Interviewer: How does a nanobody grip a site that mixes greasy side chains with charged ones, mostly on loops? Burying the first kind pays, while burying the second without a partner costs. Our target is a VOC family protein from Chloroflexota.

Target sequence: MREDGMQVKGLTWLGLRTTQFEEMVKFFRDVMGMQPIRDDPEIAGFQLTNGTQLELYRPEEPFHAFFTTGPVVAFWVDDVDAARATMEAAGIEFIGPIQRAGKTRWNHFRAPDGTVFEILSRADEES

Starting nanobody: QVQLQESGGGLVQAGGSLRLSCAASGNIDSFYGVGWYRQAPGKEREFVAAIVVDGTLLYADSVKGRFTISRDNAKNTVYLQMNSLKPEDTAVYYCASFAGYYWGQGTQVTVSS

This is the structural model for those sequences.
Amino acid sequence: MREDGMQVKGLTWLGLRTTQFEEMVKFFRDVMGMQPIRDDPEIAGFQLTNGTQLELYRPEEPFHAFFTTGPVVAFWVDDVDAARATMEAAGIEFIGPIQRAGKTRWNHFRAPDGTVFEILSRADEES
Amino acid sequence: QVQLQESGGGLVQAGGSLRLSCAASGNIDSFYGVGWYRQAPGKEREFVAAIVVDGTLLYADSVKGRFTISRDNAKNTVYLQMNSLKPEDTAVYYCASFAGYYWGQGTQVTVSS
Repeated sequence: MREDGMQVKGLTWLGLRTTQFEEMVKFFRDVMGMQPIRDDPEIAGFQLTNGTQLELYRPEEPFHAFFTTGPVVAFWVDDVDAARATMEAAGIEFIGPIQRAGKTRWNHFRAPDGTVFEILSRADEES
Repeated sequence: QVQLQESGGGLVQAGGSLRLSCAASGNIDSFYGVGWYRQAPGKEREFVAAIVVDGTLLYADSVKGRFTISRDNAKNTVYLQMNSLKPEDTAVYYCASFAGYYWGQGTQVTVSS
């Protein structure tokens, strides 16, 4: 049994870097019927009915240039800081420092075969 | 709330230099994945330079060798040093973070011939 912060509670986000951006946007919007929530020149985002989000990136989108191993899935955990410490002790390589925006913290890592994944948590605001 | 504020724009003659700053405030400890974009009147916003979360520096071909992006971790500030400026660099420059979730309001750069 894992300690706090390492219970994997679900899949909460998927990011995909694709060389066929327009075709993939049409696929998720028109064939899969997903609700668009973001429509930027290099990024498209969709919301699933269960709250999970899917994002698509052009190859020219610079912030996700390391998404080279296929779709990147975010595992929802209680505490990204604690989870990272546990995973590093197990030899897992993390990519960059823990990122934070609002209540959300996340960090990308490489699985043992090199596949890029992410852990993500939400923190309540103080009080 | 994360807020980004650009500064350092202005009017400069061709061949001159400017340094833009992007200061982050709000509930953010430190971050990578910060970039600069620019938009000239009547044109689409275009990528200029970025620091990726793994520390990699990326530049648009049109600015490579002339612009340098850097970060001051102590001040949570990202800089864009722009050298050898050309009239086609005239634009409003925007700072963006976290794949464009947070944008600044922009700072005008005007390069006269």

Designer: Every structure and effect on binding here comes from computation, not experiment. Numbering is sequential along each chain, not by an antibody scheme, and the baseline is the best design so far.

Interviewer: The starting binder has no reliable pose, so its contacts are unknown. Does A96L/Y101R, in CDR3, favour binding or disfavour it?

Designer: Disfavours it, by prediction. The mutant has no dependable pose either, so contacts cannot say why.

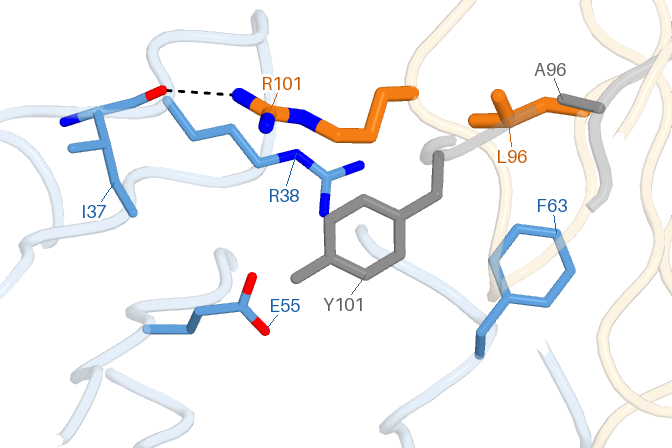
A96L/Y101R near target Arg38 and Phe63, with old side chains gray, new ones orange and target residues blue. Throughout, dashed lines are the polar contacts of just the one model drawn; a bond that most other predictions lack is treated as absent in the text.

Interviewer: Explain what V53A/Y101F does to binding. It trims a CDR2 side chain and removes a CDR3 hydroxyl.

Designer: It impairs predicted binding. The binder's placement stays uncertain, and neither substitution can be singled out.

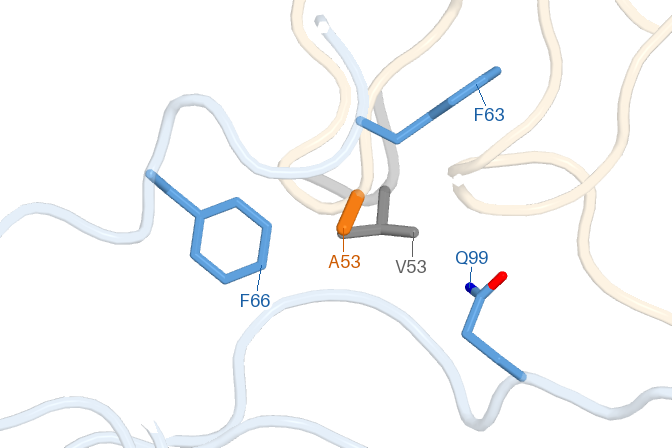
V53A beside target Phe63, Phe66 and Gln99.

Interviewer: S30T/D54Y adds a methyl in CDR1 and trades a CDR2 acid for a ring. Would it bind weaker than the baseline, or stronger?

Designer: Weaker, the prediction suggests, again without trustworthy contacts to explain it.

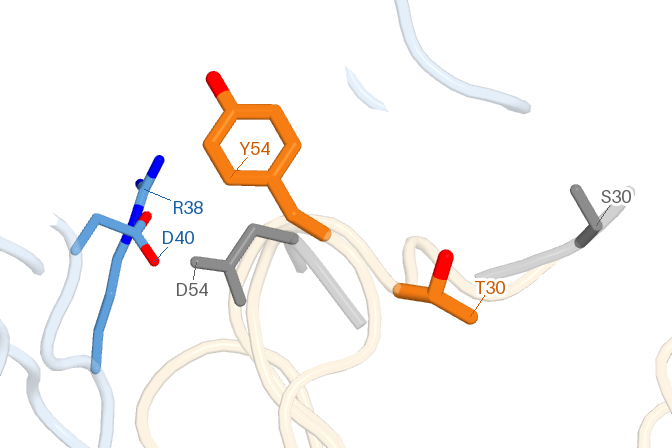
S30T/D54Y near target Arg38 and Asp40, with the old binder overlaid on the new pose.

Interviewer: Y32F/L58D removes a CDR1 hydroxyl and puts an acid in CDR2. Tell me whether binding is better or worse.

Designer: Worse, as modelled. No clear pose emerges, so the cause stays open.

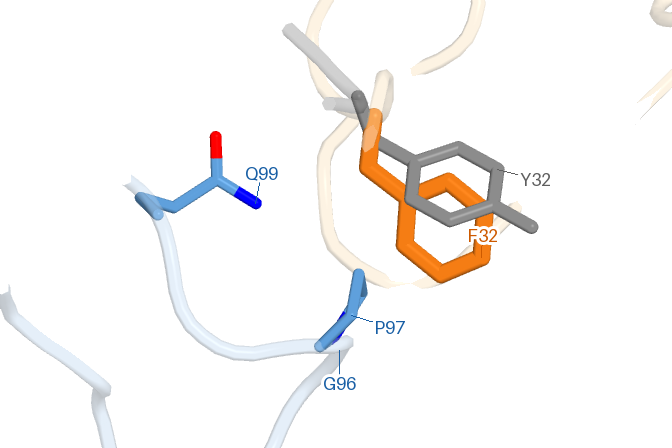
Y32F beside target Gly96, Pro97 and Gln99.

Interviewer: Assess whether I28Y/G100Y, placing tyrosines in CDR1 and CDR3, is likely to gain or lose affinity.

Designer: Likely neither; predicted affinity roughly holds. The extra rings bring no settled pose, and the starting design remains the baseline.

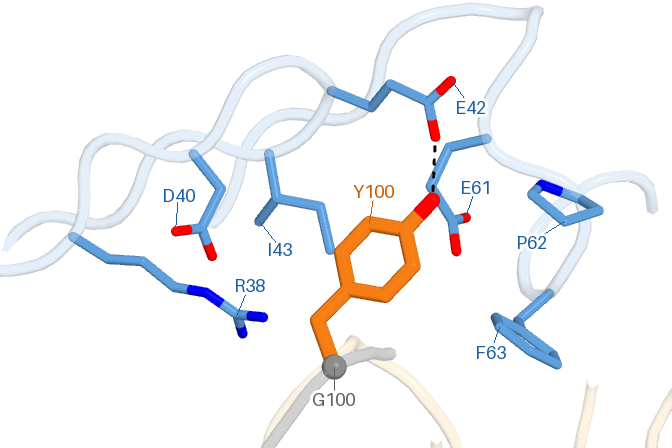
G100Y near target Asp40, Ile43 and Phe63.

Interviewer: Y32H/G33N/G100P changes two neighbours in CDR1 and puts proline in CDR3. Does it favour binding or disfavour it?

Designer: Favours it, by prediction, and it becomes the baseline, now with a credible pose. His32 rests on target Pro97, Asn33 meets target Phe63 and hydrogen-bonds to target Gln99, and Pro100 grazes target Ala101. Replacing two glycines may also stiffen the loops, though the three substitutions cannot be separated.

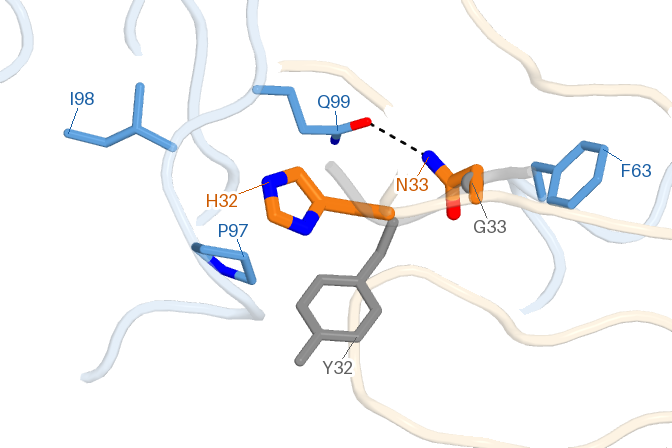
Y32H/G33N beside target Phe63, Pro97 and Gln99.

Interviewer: In CDR1, Asp29 forms a salt bridge with target Arg100, while Tyr101 in CDR3 lies against target Ile43. Explain what D29E/Y101E does.

Designer: It greatly impairs predicted binding, and the pose becomes unreliable. Glu101 would sit near target Asp40, Glu42 and Glu61, so repulsion is plausible. The longer acid at 29 might also fit its partner poorly.

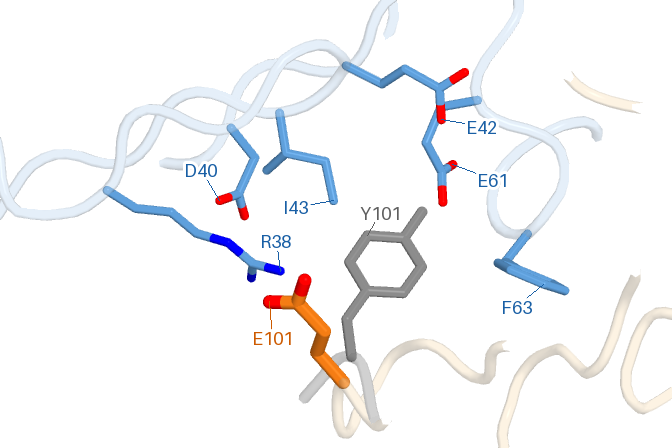
Y101E overlaid on the baseline pose, near target Asp40, Glu42, Ile43 and Glu61.

Interviewer: Ala50 in CDR2 touches target Pro62 and Phe63, and Phe98 in CDR3 touches target Ile43, Phe63 and His64. Would A50T/F98S bind weaker or stronger?

Designer: Much weaker, as computed, with no dependable placement. Branched threonine may crowd a snug spot, while serine gives up an aromatic surface. Either could contribute.

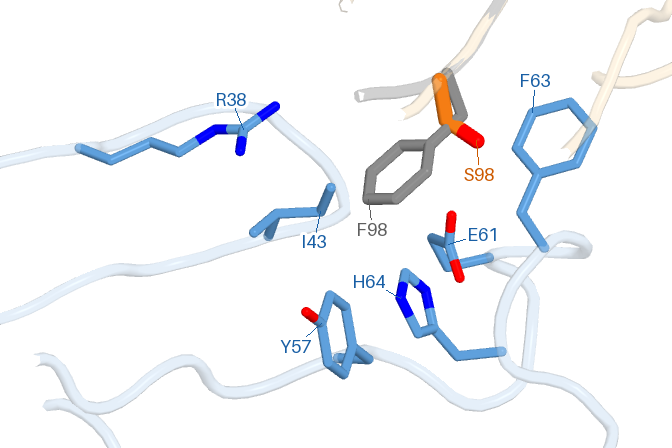
F98S overlaid on the baseline pose, near target Ile43, Phe63 and His64.

Interviewer: Gly35 in CDR1 just reaches target Phe63, and Val53 in CDR2 nestles against target Phe66, Pro97 and Gln99. Tell me whether G35N/V53I leaves binding better or worse.

Designer: Far worse in the prediction, and the pose is in doubt. Both substitutions add bulk, and there may be no room for a side chain at 35.

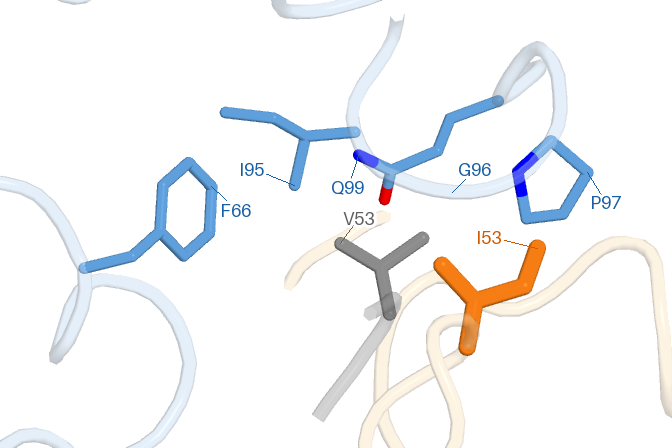
V53I overlaid on the baseline pose, near target Phe66, Pro97 and Gln99.

Interviewer: Leu58 in CDR2 leans on target Pro62, and Ala99 in CDR3 on target Trp106. Assess whether L58F/A99I gains or loses affinity.

Designer: It is expected to lose a great deal, and has no convincing pose. Larger hydrophobic groups help only where they fit, and one or both may overfill an existing contact.

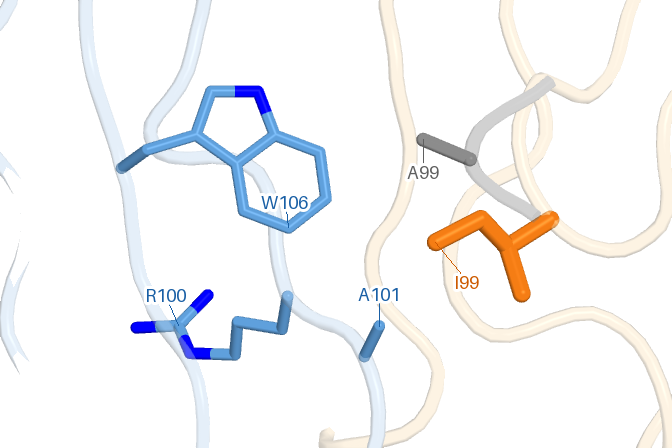
A99I beside target Arg100, Ala101 and Trp106.

Interviewer: V53I/F98G enlarges the valine against target Phe66 and removes the ring against target Ile43, Phe63 and His64. Does it favour binding or disfavour it?

Designer: Neither, it seems from the prediction, so the baseline stays. Ile53 keeps valine's partners, while Gly98 only brushes target Phe63. Hydrogen bonds from binder Ser30 to the target's Arg100 backbone and from binder Tyr37 to target Glu42 disappear. The ring looks dispensable and isoleucine tolerable, which shifts suspicion for the earlier losses toward A50T and G35N.

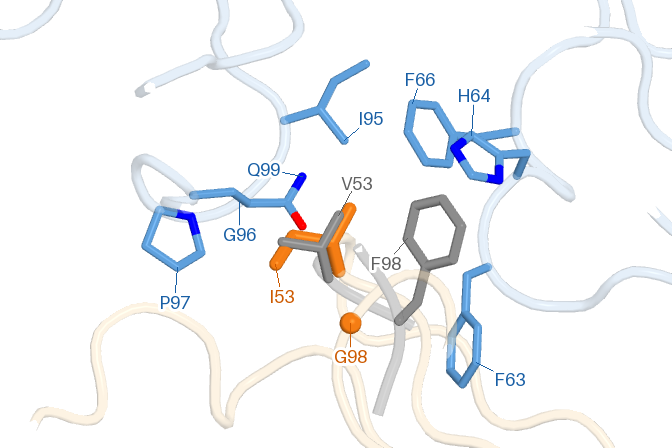
V53I/F98G beside target Phe63, His64, Phe66 and Pro97.

Interviewer: Asn33 contacts target Phe63 and Gln99. In CDR2, Val52 sits against target Phe63 and Phe66, and Asp54 against target Ile95. Explain what N33F/V52L/D54G does.

Designer: It severely impairs modelled binding and leaves the pose unresolved. Phenylalanine cannot make asparagine's hydrogen bond, leucine may crowd the target's rings, and glycine may loosen the loop. Any of these could be responsible.

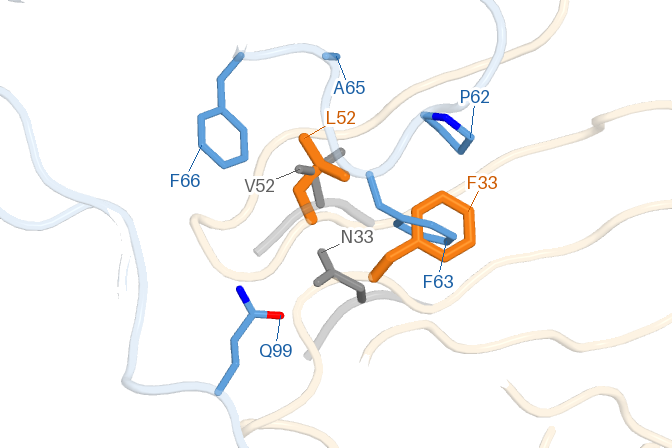
N33F/V52L overlaid on the baseline pose, near target Phe63, Phe66 and Gln99.

Interviewer: Binder Ala96 now skims target Phe63, and Tyr101 still touches target Ile43. On this baseline, would A96L/Y101R bind weaker or stronger?

Designer: Stronger, by prediction, and both substitutions are carried forward. Leu96 packs against target Phe63, and Arg101 forms a salt bridge with target Asp40. The same pair hurt the starting design, so its benefit probably depends on the loops already being positioned to reach those partners.

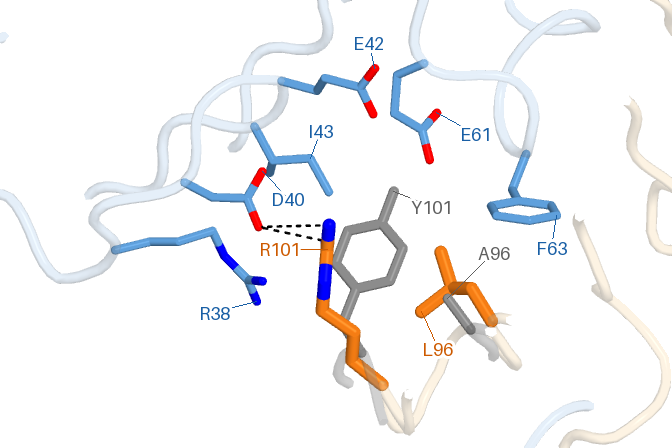
A96L/Y101R beside target Asp40, Ile43 and Phe63.

Interviewer: V52A/R101H alters the valine against target Phe63 and Phe66 and the arginine paired with target Asp40. Tell me whether binding is better or worse.

Designer: Much worse, as modelled, with no secure pose. Alanine would cover less of the rings, and histidine, shorter than arginine and mostly neutral, probably cannot maintain the salt bridge.

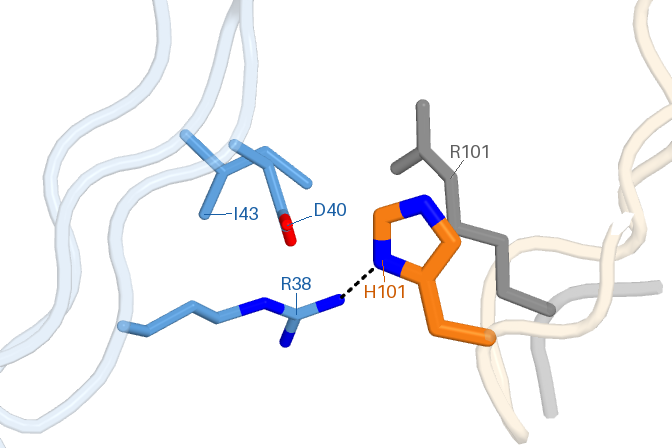
R101H near target Arg38, Asp40 and Ile43.

Interviewer: Binder Ala99 touches target Trp106, and Arg101 pairs with target Asp40. Assess whether A99G/R101K gains or loses affinity.

Designer: It is predicted to gain, and becomes the baseline. Lys101 preserves the salt bridge, while Gly99 lightly contacts target Arg100, Ala101 and Trp106. These contacts don't explain the gain, though glycine might let CDR3 settle more comfortably.

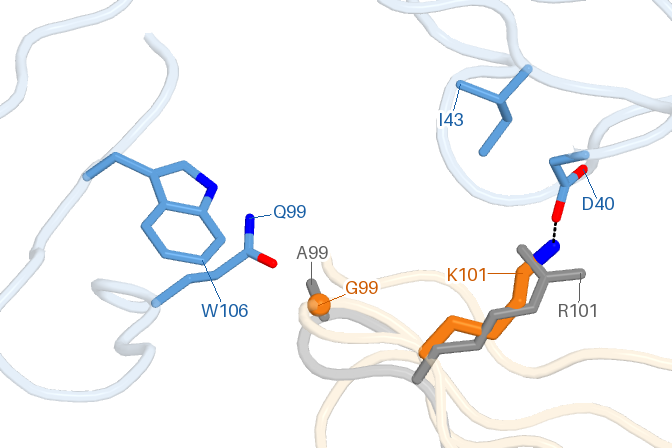
A99G/R101K beside target Asp40, Ile43 and Trp106.

Interviewer: Val52 lies against target Phe63 and Phe66, and binder Pro100 now rests on target Ala101. Does V52D/P100Y favour binding or disfavour it?

Designer: Strongly disfavours it in the prediction, and the placement becomes uncertain. Burying a carboxylate against aromatic rings is probably costly, and losing proline may reshape CDR3.

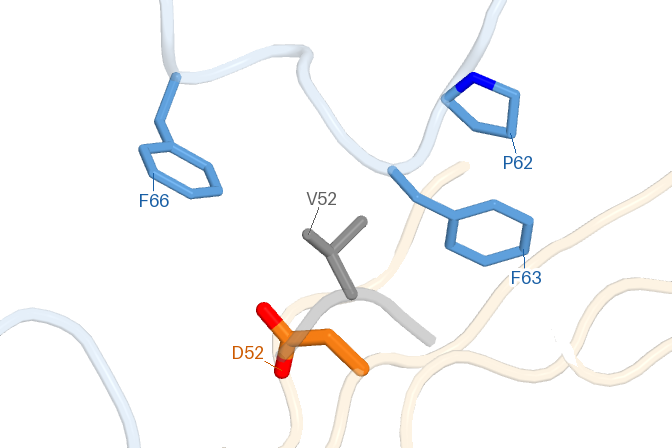
V52D overlaid on the baseline pose, near target Pro62, Phe63 and Phe66.

Interviewer: Gly35 grazes target Phe63, Leu96 packs against that ring, and Leu58 touches target Pro62. Explain what G35D/L58Y/L96I does.

Designer: It sharply impairs computed binding, leaving no reliable pose. Enlarging 35 and 58 has accompanied large losses before, so crowding is plausible, though isoleucine's different branching could matter too.

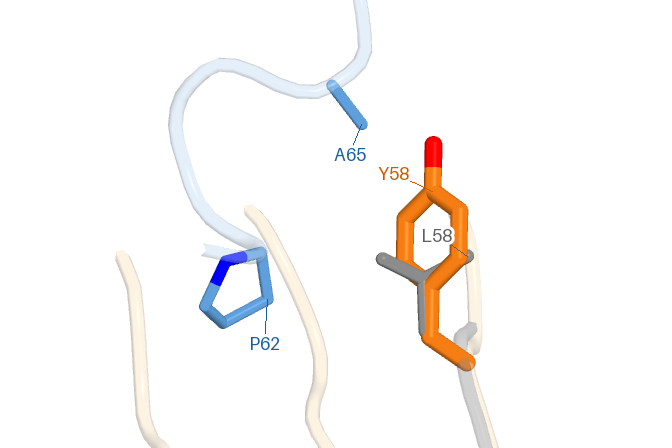
L58Y overlaid on the baseline pose, near target Pro62 and Ala65.

Interviewer: Binder Leu96 and Phe98 both press on target Phe63, with Phe98 also reaching target Ile43 and His64. Would L96E/F98R bind weaker or stronger?

Designer: Weaker, the prediction suggests. Arg98 touches target Phe63 and forms salt bridges with target Glu42 and Glu61, and binder Asp29 gains contact with target Ala101. However, Arg98 also approaches target Arg38, and Glu96 scarcely reaches Phe63. Repulsion and lost hydrophobic packing may outweigh the new bridges.

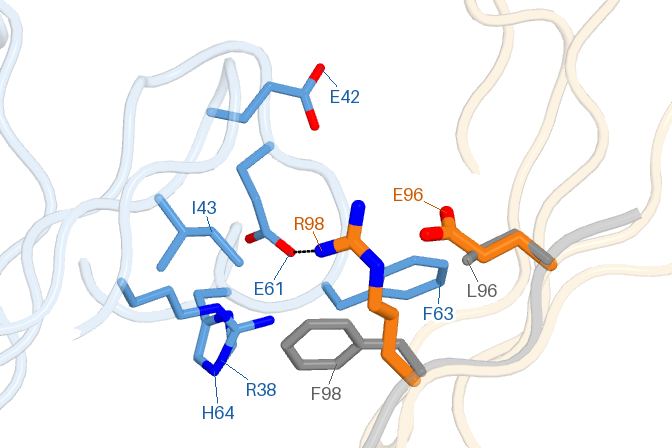
L96E/F98R beside target Arg38, Glu42, Glu61 and Phe63.

Interviewer: The baseline keeps Phe98 against target Ile43, Phe63 and His64, and Lys101 paired with target Asp40. Tell me whether F98S/K101R leaves binding better or worse.

Designer: Better, as modelled, and both are kept. Ser98 still contacts target Phe63. Arg101 lies against target Asp40 and Ile43 and forms salt bridges with target Asp40, Glu42 and Glu61, despite target Arg38 nearby. Framework Tyr37 also gains packing against Glu42. Arginine at 101 previously bridged only to Asp40, so removing the ring may open a path to the other acids, although binder position 99 has changed since then too.

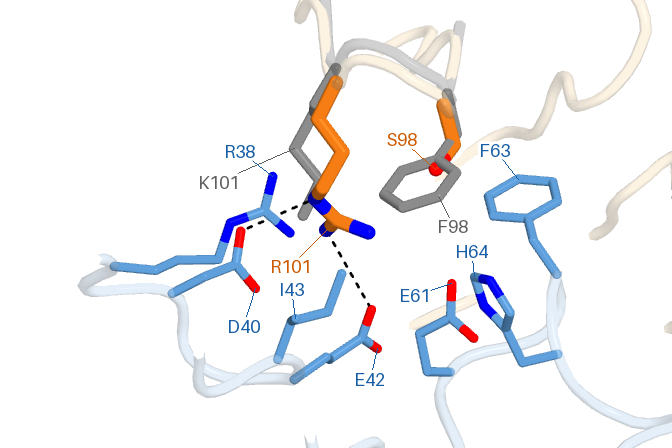
F98S/K101R beside target Asp40, Glu42, Glu61 and Phe63.

Interviewer: Which design comes out best overall?

Designer: That last mutant, which carries Y32H/G33N/A96L/F98S/A99G/G100P/Y101R. It is predicted to bind far better than the start, with a confidently modelled interface.

Final sequence: QVQLQESGGGLVQAGGSLRLSCAASGNIDSFHNVGWYRQAPGKEREFVAAIVVDGTLLYADSVKGRFTISRDNAKNTVYLQMNSLKPEDTAVYYCLSSGPRYWGQGTQVTVSS

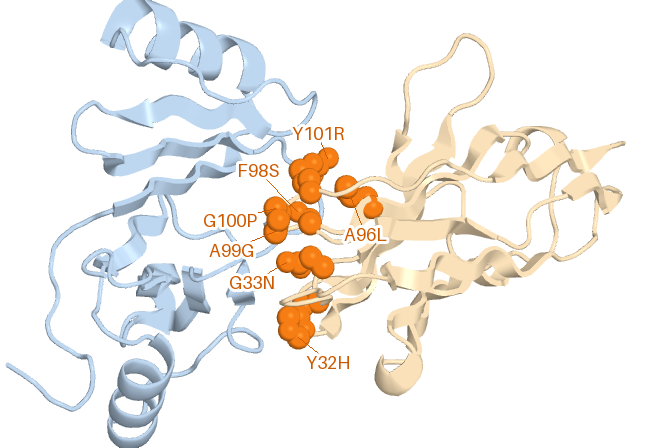
The final complex, with the target pale blue, the binder pale orange and side chains that differ from the start as orange spheres.

Interviewer: What does this target want from a binder?

Designer: The predictions favour modest side chains gathered around target Phe63: the binder's Asn33, Ala50, Val52, Leu96 and Ser98, with Asn33 also hydrogen-bonding to target Gln99. Around that centre, binder Phe47 and Leu58 cover target Pro62, His32 and Val53 meet target Pro97, and both valines touch target Phe66.

They also favour a long, positive side chain at binder position 101, facing target Asp40, Glu42 and Glu61. The best combination is arginine there, preceded by serine, glycine and proline at 98 to 100.

They argue against acids at binder positions 52, 96 and 101, and against extra bulk at 35, 50, 58 and 99. Every mutant that replaces Val52 fares much worse. Because substitutions come in groups, these preferences are inferences, and they depend on context: a pair that lowers predicted binding before the binder has a clear pose can raise it afterwards.